# Nanobody mutations against the energy transducer TonB

The target is the energy transducer TonB from Gemmatimonas sp.

Target sequence: MPDERPQMLNDDLPFRYPVAMYQRKVQGNVILRLFVDADGRVVPDSIRIAEPSGHAALDSAALAGASQLRFRPARLRGTPMAVVLRYPVHFRHPQGAPLPADSL

Starting nanobody, numbered sequentially along the chain: DVQLQASGGGSVQAGGSLRLSCVASQNISIFNILGWYRQVPGSQRERVALIKDGGTIYAGSVEGRFTISRDNAKNSIYLQMNNLKPEDSAVYYCRASNFFPYWGQGTQVTVSS

The predicted pose of the binder on its target:
Amino acid sequence: MPDERPQMLNDDLPFRYPVAMYQRKVQGNVILRLFVDADGRVVPDSIRIAEPSGHAALDSAALAGASQLRFRPARLRGTPMAVVLRYPVHFRHPQGAPLPADSL
Amino acid sequence: DVQLQASGGGSVQAGGSLRLSCVASQNISIFNILGWYRQVPGSQRERVALIKDGGTIYAGSVEGRFTISRDNAKNSIYLQMNNLKPEDSAVYYCRASNFFPYWGQGTQVTVSS
Repeated sequence: MPDERPQMLNDDLPFRYPVAMYQRKVQGNVILRLFVDADGRVVPDSIRIAEPSGHAALDSAALAGASQLRFRPARLRGTPMAVVLRYPVHFRHPQGAPLPADSL
Repeated sequence: DVQLQASGGGSVQAGGSLRLSCVASQNISIFNILGWYRQVPGSQRERVALIKDGGTIYAGSVEGRFTISRDNAKNSIYLQMNNLKPEDSAVYYCRASNFFPYWGQGTQVTVSS
């Protein structure tokens, strides 16, 4: 088990809100399962949906962007190590109603 | 469409303090990344402070002196700047992002020695 968790490095999350979903203000959460290697890179073939949003378009958008995530890798006693990570992707519209995750 | 309005800049002597505010036209709770950037003429805009993944990240040059915070009820992001130095002089921009950044218009901070 690592003693330091991965930390996301991107300045903007590498996902695109599907236009049709955005226009209709459809919101949702996609929980991804990612293998993050010791260099902090997501292994593309490892990307899975752990918990779908209920909207195929949002799920597909999360899958499409996940390989562009960059991390400071997990560490064990200072040594970088690979880890399986559950990563939430929140699709929120500026005019949408708050969802429970919005209160974090 | 999200609009951000930054304010609170001004002139101050070295060692002084300022508090910047940024008011959003929409609910800021939806943004995963909130922050302040600054720009000196002729240079690229640089990251100053972010709220990301439930934590805060600071540029090394401001750590211990600046504090970023948010108030969701007021749709506002703040930057408390203490022990200001002449090298902190810049236009400060607030930024809110999920997948695409929204920027404020900026507020000028001038620190005289």

All structures and effects described here come from computation, and none from experiment.

## P101G

Problem: What happens when the binder's CDR3 residue P101 becomes glycine?

Solution: The mutation is predicted to weaken binding. P101 only grazes target D12, and glycine keeps no stable contact. Despite new contacts with target Q7 and H90, binder R95, S97 and N98 lose hydrogen bonds to the target's D11–L13 loop. Proline's rigidity may help hold CDR3 in place.

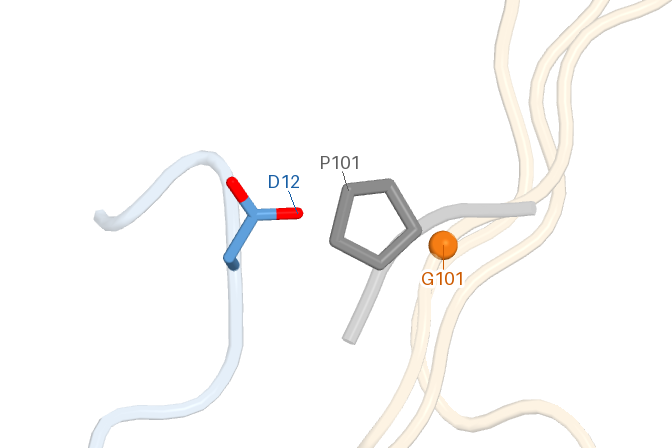
P101G near target D12, with the old side chain gray, the new one orange and target residues blue, as in all close-ups. Throughout, dashed lines are the polar contacts of just the one model drawn; the text follows the consensus of the predictions, so the two can differ.

## N32R

Problem: How does arginine compare with asparagine at binder position 32, in CDR1?

Solution: N32R is superior by the score and becomes the running best. Both side chains rest against target L13, but arginine also hydrogen-bonds to Y87 and the P88 backbone. Its length and guanidinium tip probably let it bridge the target's loop and strand.

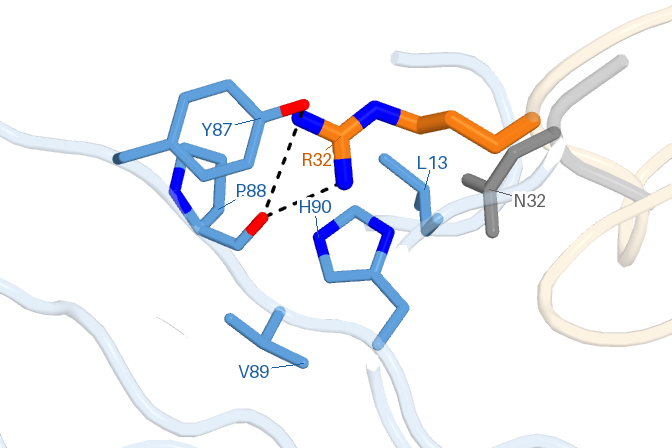
N32R with target L13, Y87, P88, V89 and H90.

## I30V/R32N

Problem: What follows from shortening binder I30 in CDR1 while restoring asparagine at 32?

Solution: This candidate is predicted to weaken binding greatly. Valine keeps isoleucine's contact with target R92 but loses P94. Asparagine gives up the hydrogen bonds to target Y87 and P88, and binder F99 leaves target V89. Either shortening could contribute.

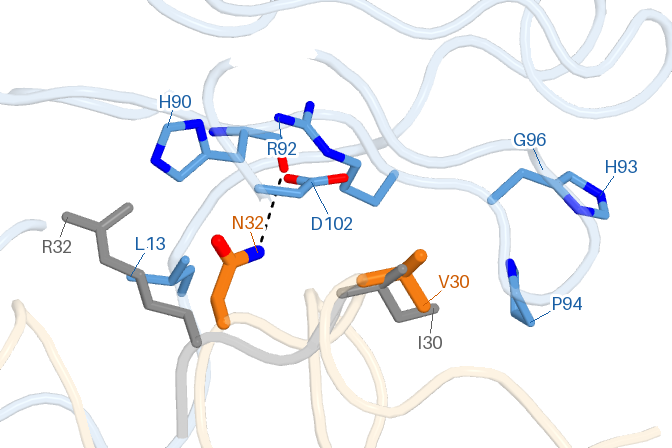
I30V/R32N with target L13, H90, R92 and P94 among the residues drawn.

## R32D/F99W

Problem: How does the binder fare with an acid at 32 and a larger ring at CDR3 position 99?

Solution: The pair is far inferior by the score. Aspartate hydrogen-bonds to target H90 instead of Y87 and P88. F99 nestles among target L13, F15, Y17, V89 and F91, whereas tryptophan touches only Y17 and Y22, perhaps being too bulky for that hydrophobic pocket. Binder S97 and N98 also lose their hydrogen bonds. The two mutations' effects cannot be separated.

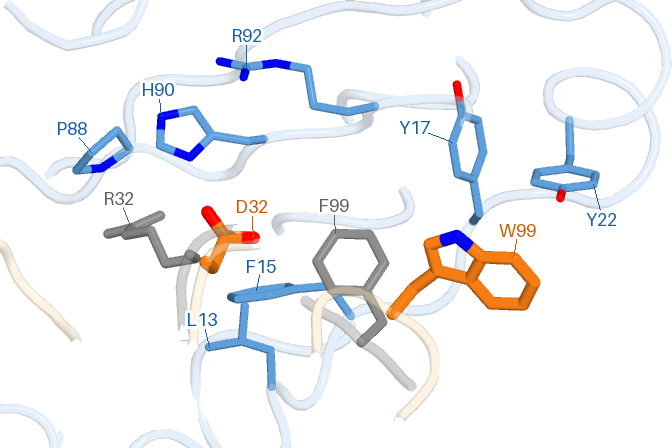
R32D/F99W with target L13, F15, Y17, Y22, P88, H90 and R92.

## I33L/F99I

Problem: Both binder positions stay hydrophobic, with leucine at CDR1 position 33 and isoleucine at 99. What is the effect?

Solution: Together they are predicted to weaken binding sharply. I33 lies against target M8 and D12, while leucine only skims D11–L13. I99 retains just target F15 and F91 from the pocket. Hydrogen bonds from binder K52, S97 and N98 also disappear. Shape appears to matter as well as hydrophobicity, though neither mutation is isolated here.

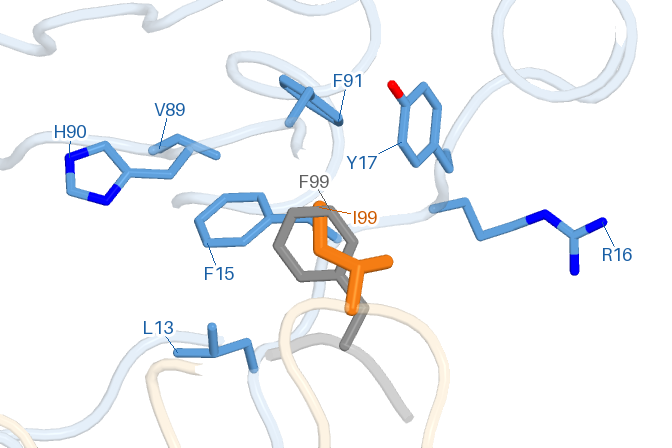
F99I, from I33L/F99I, with target L13, F15, Y17, V89 and F91 among the residues drawn.

## I33F

Problem: What does an aromatic ring do at binder position 33?

Solution: By the score, I33F is markedly inferior. Phenylalanine adds target D11 and L13 to isoleucine's contacts with M8 and D12, but neighbouring binder R32 loses its hydrogen bond to the target's P88 backbone. The ring may disturb the local fit even while touching more of the loop.

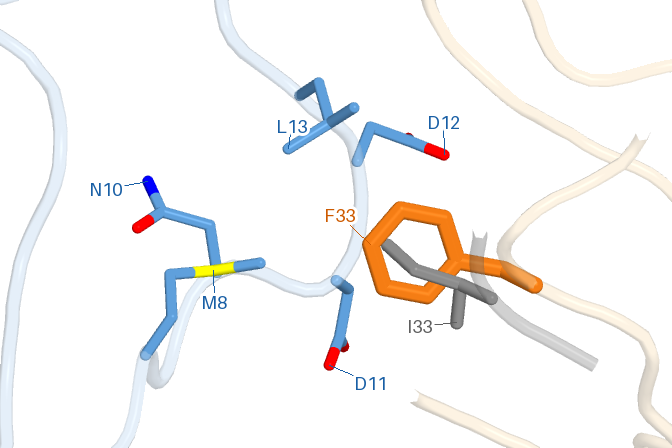
I33F with target M8, N10, D11, D12 and L13.

## R32G

Problem: What happens if binder position 32 has no side chain?

Solution: R32G is predicted to weaken binding. Glycine replaces none of arginine's contacts with target L13, Y87 and P88, and binder I33 loses target M8. This single mutation supports the inference that the arginine side chain contributes directly.

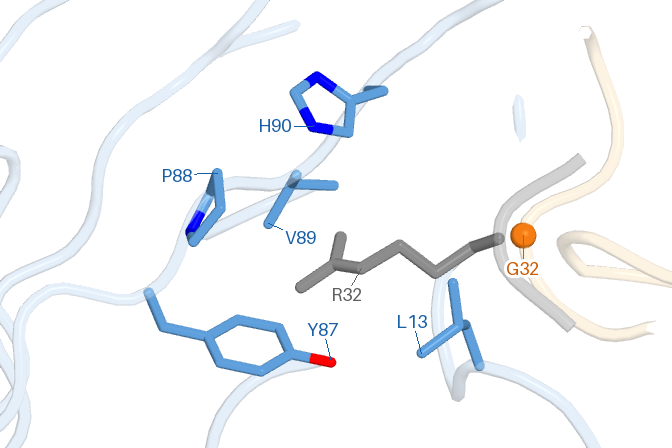
R32G with target L13, Y87, P88, V89 and H90.

## D53N

Problem: What comes of neutralising binder D53 in CDR2?

Solution: The candidate is inferior by the score. Aspartate brushes target M8 and Y87, and asparagine brushes only M8. More tellingly, binder R32 swaps its hydrogen bonds with target Y87 and P88 for one with H90. The negative charge may help orient the arginine.

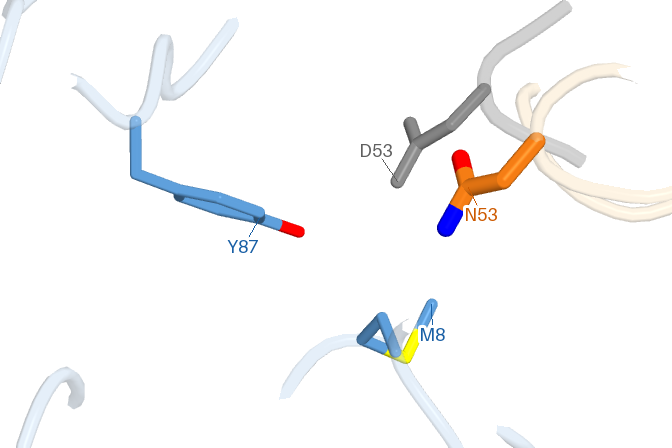
D53N with target M8 and Y87.

## S29N

Problem: How does asparagine compare with serine at binder position 29, in CDR1?

Solution: Predicted binding is essentially unchanged, and the running best keeps S29. Both small polar residues make only glancing contact with target D102, suggesting that this position lies at the interface's edge.

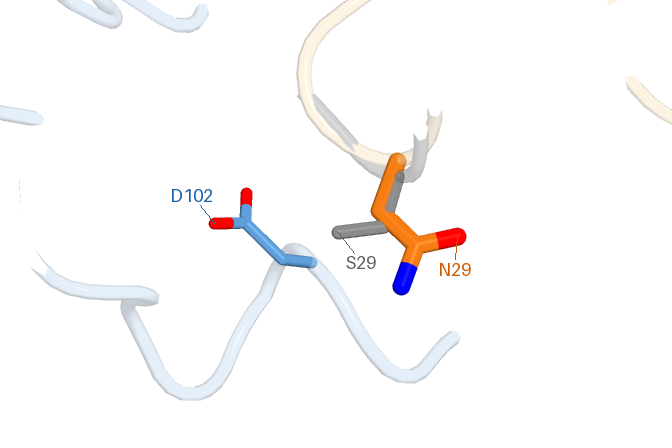
S29N near target D102.

## R32K/P101T

Problem: What results from lysine at binder position 32 combined with threonine at 101?

Solution: The combination is predicted to weaken binding substantially. Lysine keeps the positive charge and the contact with target L13, but makes no hydrogen bond to Y87 or P88. Threonine grazes target D12, which proline presses against in the running best. Binder S97 and N98 lose their hydrogen bonds, as they did with P101G, and new contacts elsewhere do not compensate. Both mutations may play a part.

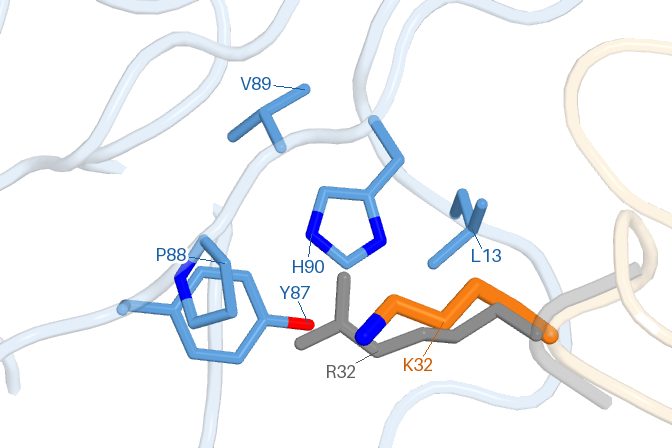
R32K, from R32K/P101T, with target L13, Y87, P88, V89 and H90.

## F100W

Problem: What is the effect of enlarging the ring at binder position 100, in CDR3?

Solution: F100W is predicted to strengthen binding and joins N32R in the running best. Phenylalanine has only slight contact with target D12, whereas tryptophan lies against Y22 on a target helix. The larger indole probably reaches aromatic surface that the smaller ring leaves unused.

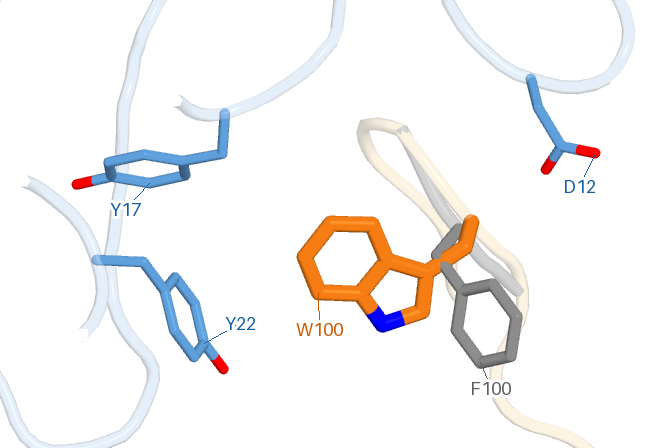
F100W with target D12, Y17 and Y22.

## N98D

Problem: What happens when the binder's CDR3 residue N98 becomes aspartate?

Solution: N98D is far inferior by the score. Asparagine forms a main-chain hydrogen bond with the backbone of target L13, while the candidate cannot be placed reliably on the target. Aspartate could in principle make the same bond, so the contacts do not explain the result.

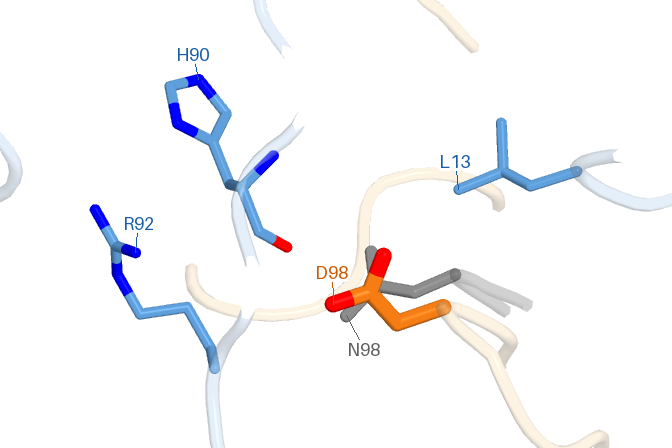
N98D with target L13, H90 and R92.

## N98V/Y102Q

Problem: How does CDR3 respond to valine at binder position 98 and glutamine at 102?

Solution: These mutations are predicted to weaken binding severely. In the running best, N98 pairs with the target's L13 backbone and Y102 lightly touches target Y22 and P94. The candidate has no dependable modelled pose, so its contacts cannot be read. Position 98 may again be responsible, but Y102Q could also matter.

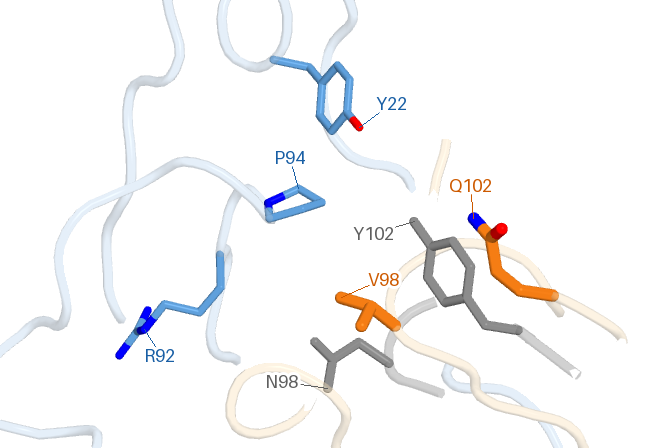
N98V/Y102Q with target Y22, R92 and P94.

## I33L

Problem: What does leucine do at binder position 33 as the only mutation?

Solution: Alone, I33L is greatly inferior by the score. The side chain's contact shifts from target M8 to D11, and binder R32 loses its hydrogen bonds to target Y87 and P88. Binder R95 trades a hydrogen bond to the target's D11 backbone for a salt bridge with that residue. Since leucine and isoleucine are isomers, the branching pattern probably matters.

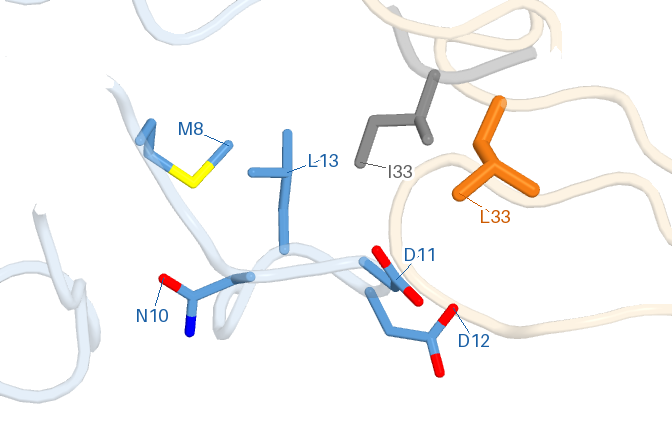
I33L with target M8, N10, D11, D12 and L13.

## I33K

Problem: How does a positive charge fare at binder position 33, near the target's D11 and D12?

Solution: I33K is predicted to weaken binding drastically. Isoleucine rests on target M8, but the lysine candidate yields no trustworthy arrangement of the complex. As with leucine and phenylalanine, losing isoleucine's compact, branched shape may be the cause, though no contacts are available to confirm it.

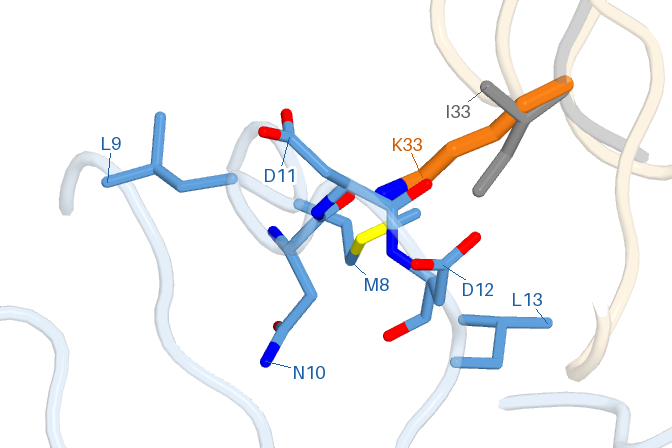
I33K, laid onto the earlier design's pose, with target M8 through L13.

## L50N/G55V

Problem: What follows from asparagine at binder position 50 and valine at 55, both in CDR2?

Solution: The pair is far superior by the score, and both mutations enter the running best. Position 50 has no lasting target contact before or after, and valine merely brushes target Q7, where glycine had none. Nearby, however, binder K52 gains contact with target L9 and a salt bridge to D11, while binder I33 gains target L13. The benefit may come from reshaping CDR2, and neither mutation can be credited alone.

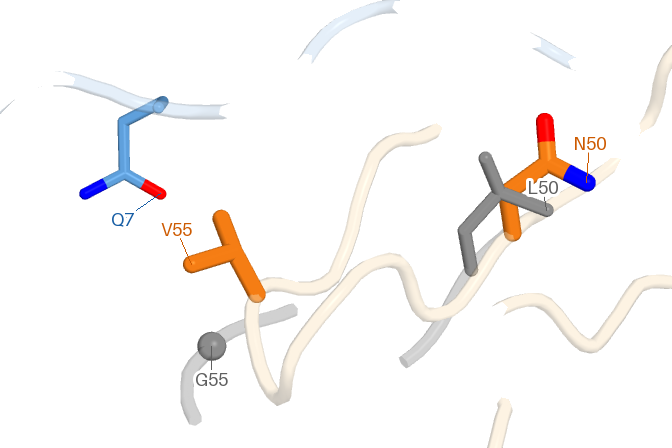
L50N/G55V near target Q7.

## I33K/K52N

Problem: What happens with lysine at binder position 33 and asparagine replacing the lysine at 52?

Solution: This candidate is predicted to weaken binding considerably. K33 forms a salt bridge with target D11 and a hydrogen bond to the N10 backbone, but gives up isoleucine's contacts with M8, D12 and L13. N52 only skims target M8, losing lysine's bonds to the L9 and N10 backbones and to D11. The relocated charge apparently cannot replace what the two original side chains provide.

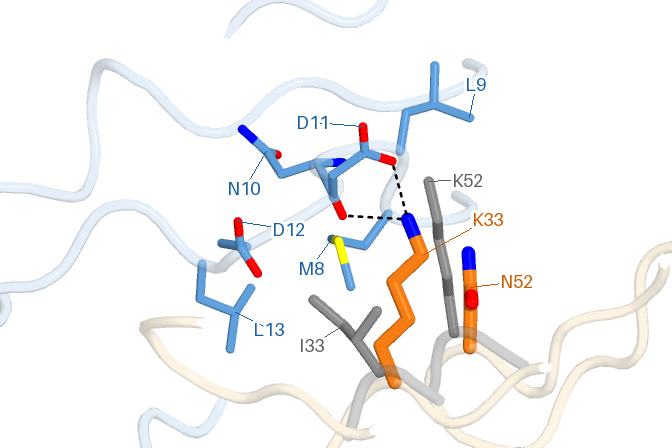
I33K/K52N with target M8 through L13.

## What TonB wants from a binder

The best design carries N32R/L50N/G55V/F100W. It is far superior to the start by the score, and its interface is predicted with confidence.

Final sequence: DVQLQASGGGSVQAGGSLRLSCVASQNISIFRILGWYRQVPGSQRERVANIKDGVTIYAGSVEGRFTISRDNAKNSIYLQMNNLKPEDSAVYYCRASNFWPYWGQGTQVTVSS

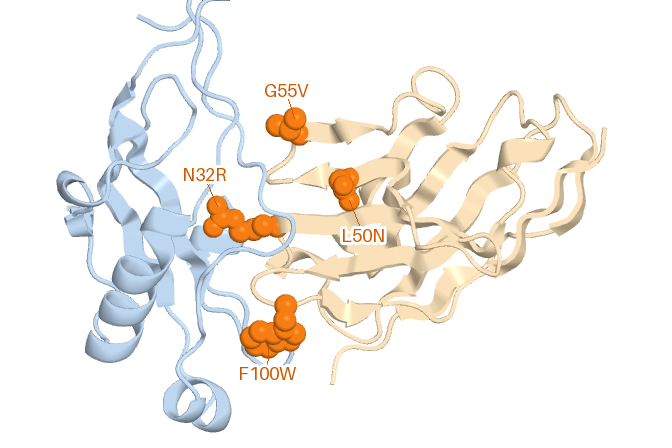
The whole final complex, with the target pale blue, the binder pale orange and side chains that differ from the start as orange spheres.

Along the target's acidic M8–L13 loop, the predictions favor positive charges and hydrogen-bonding partners. Binder K52 engages target D11 and the L9 and N10 backbones. Binder R95 pairs with target D12 and the D11 backbone, S97 bonds to D12, and N98 meets the L13 backbone. Isoleucine is preferred at binder position 33, against this same loop. Proline at 101 and the N50/V55 pair appear to help indirectly.

At the target's strand, the predictions favor arginine at binder position 32, reaching Y87 and the P88 backbone. They also favor aspartate at 53, which hydrogen-bonds to target Y87 in the final model.

The target's hydrophobic surface appears to suit aromatic rings. Binder F99 sits among target L13, F15, Y17, V89 and F91, although its replacements were tried only alongside other mutations. Binder W100 covers target Y17 and Y22. At the rim, binder V2, Q26 and I30 rest on target P94, with I30 also touching R92.

The predictions argue against shortening binder R32, neutralising D53, replacing N98 or P101, and putting leucine, phenylalanine or lysine at 33. Across these candidates, a new contact is often outweighed when neighbouring hydrogen bonds are lost.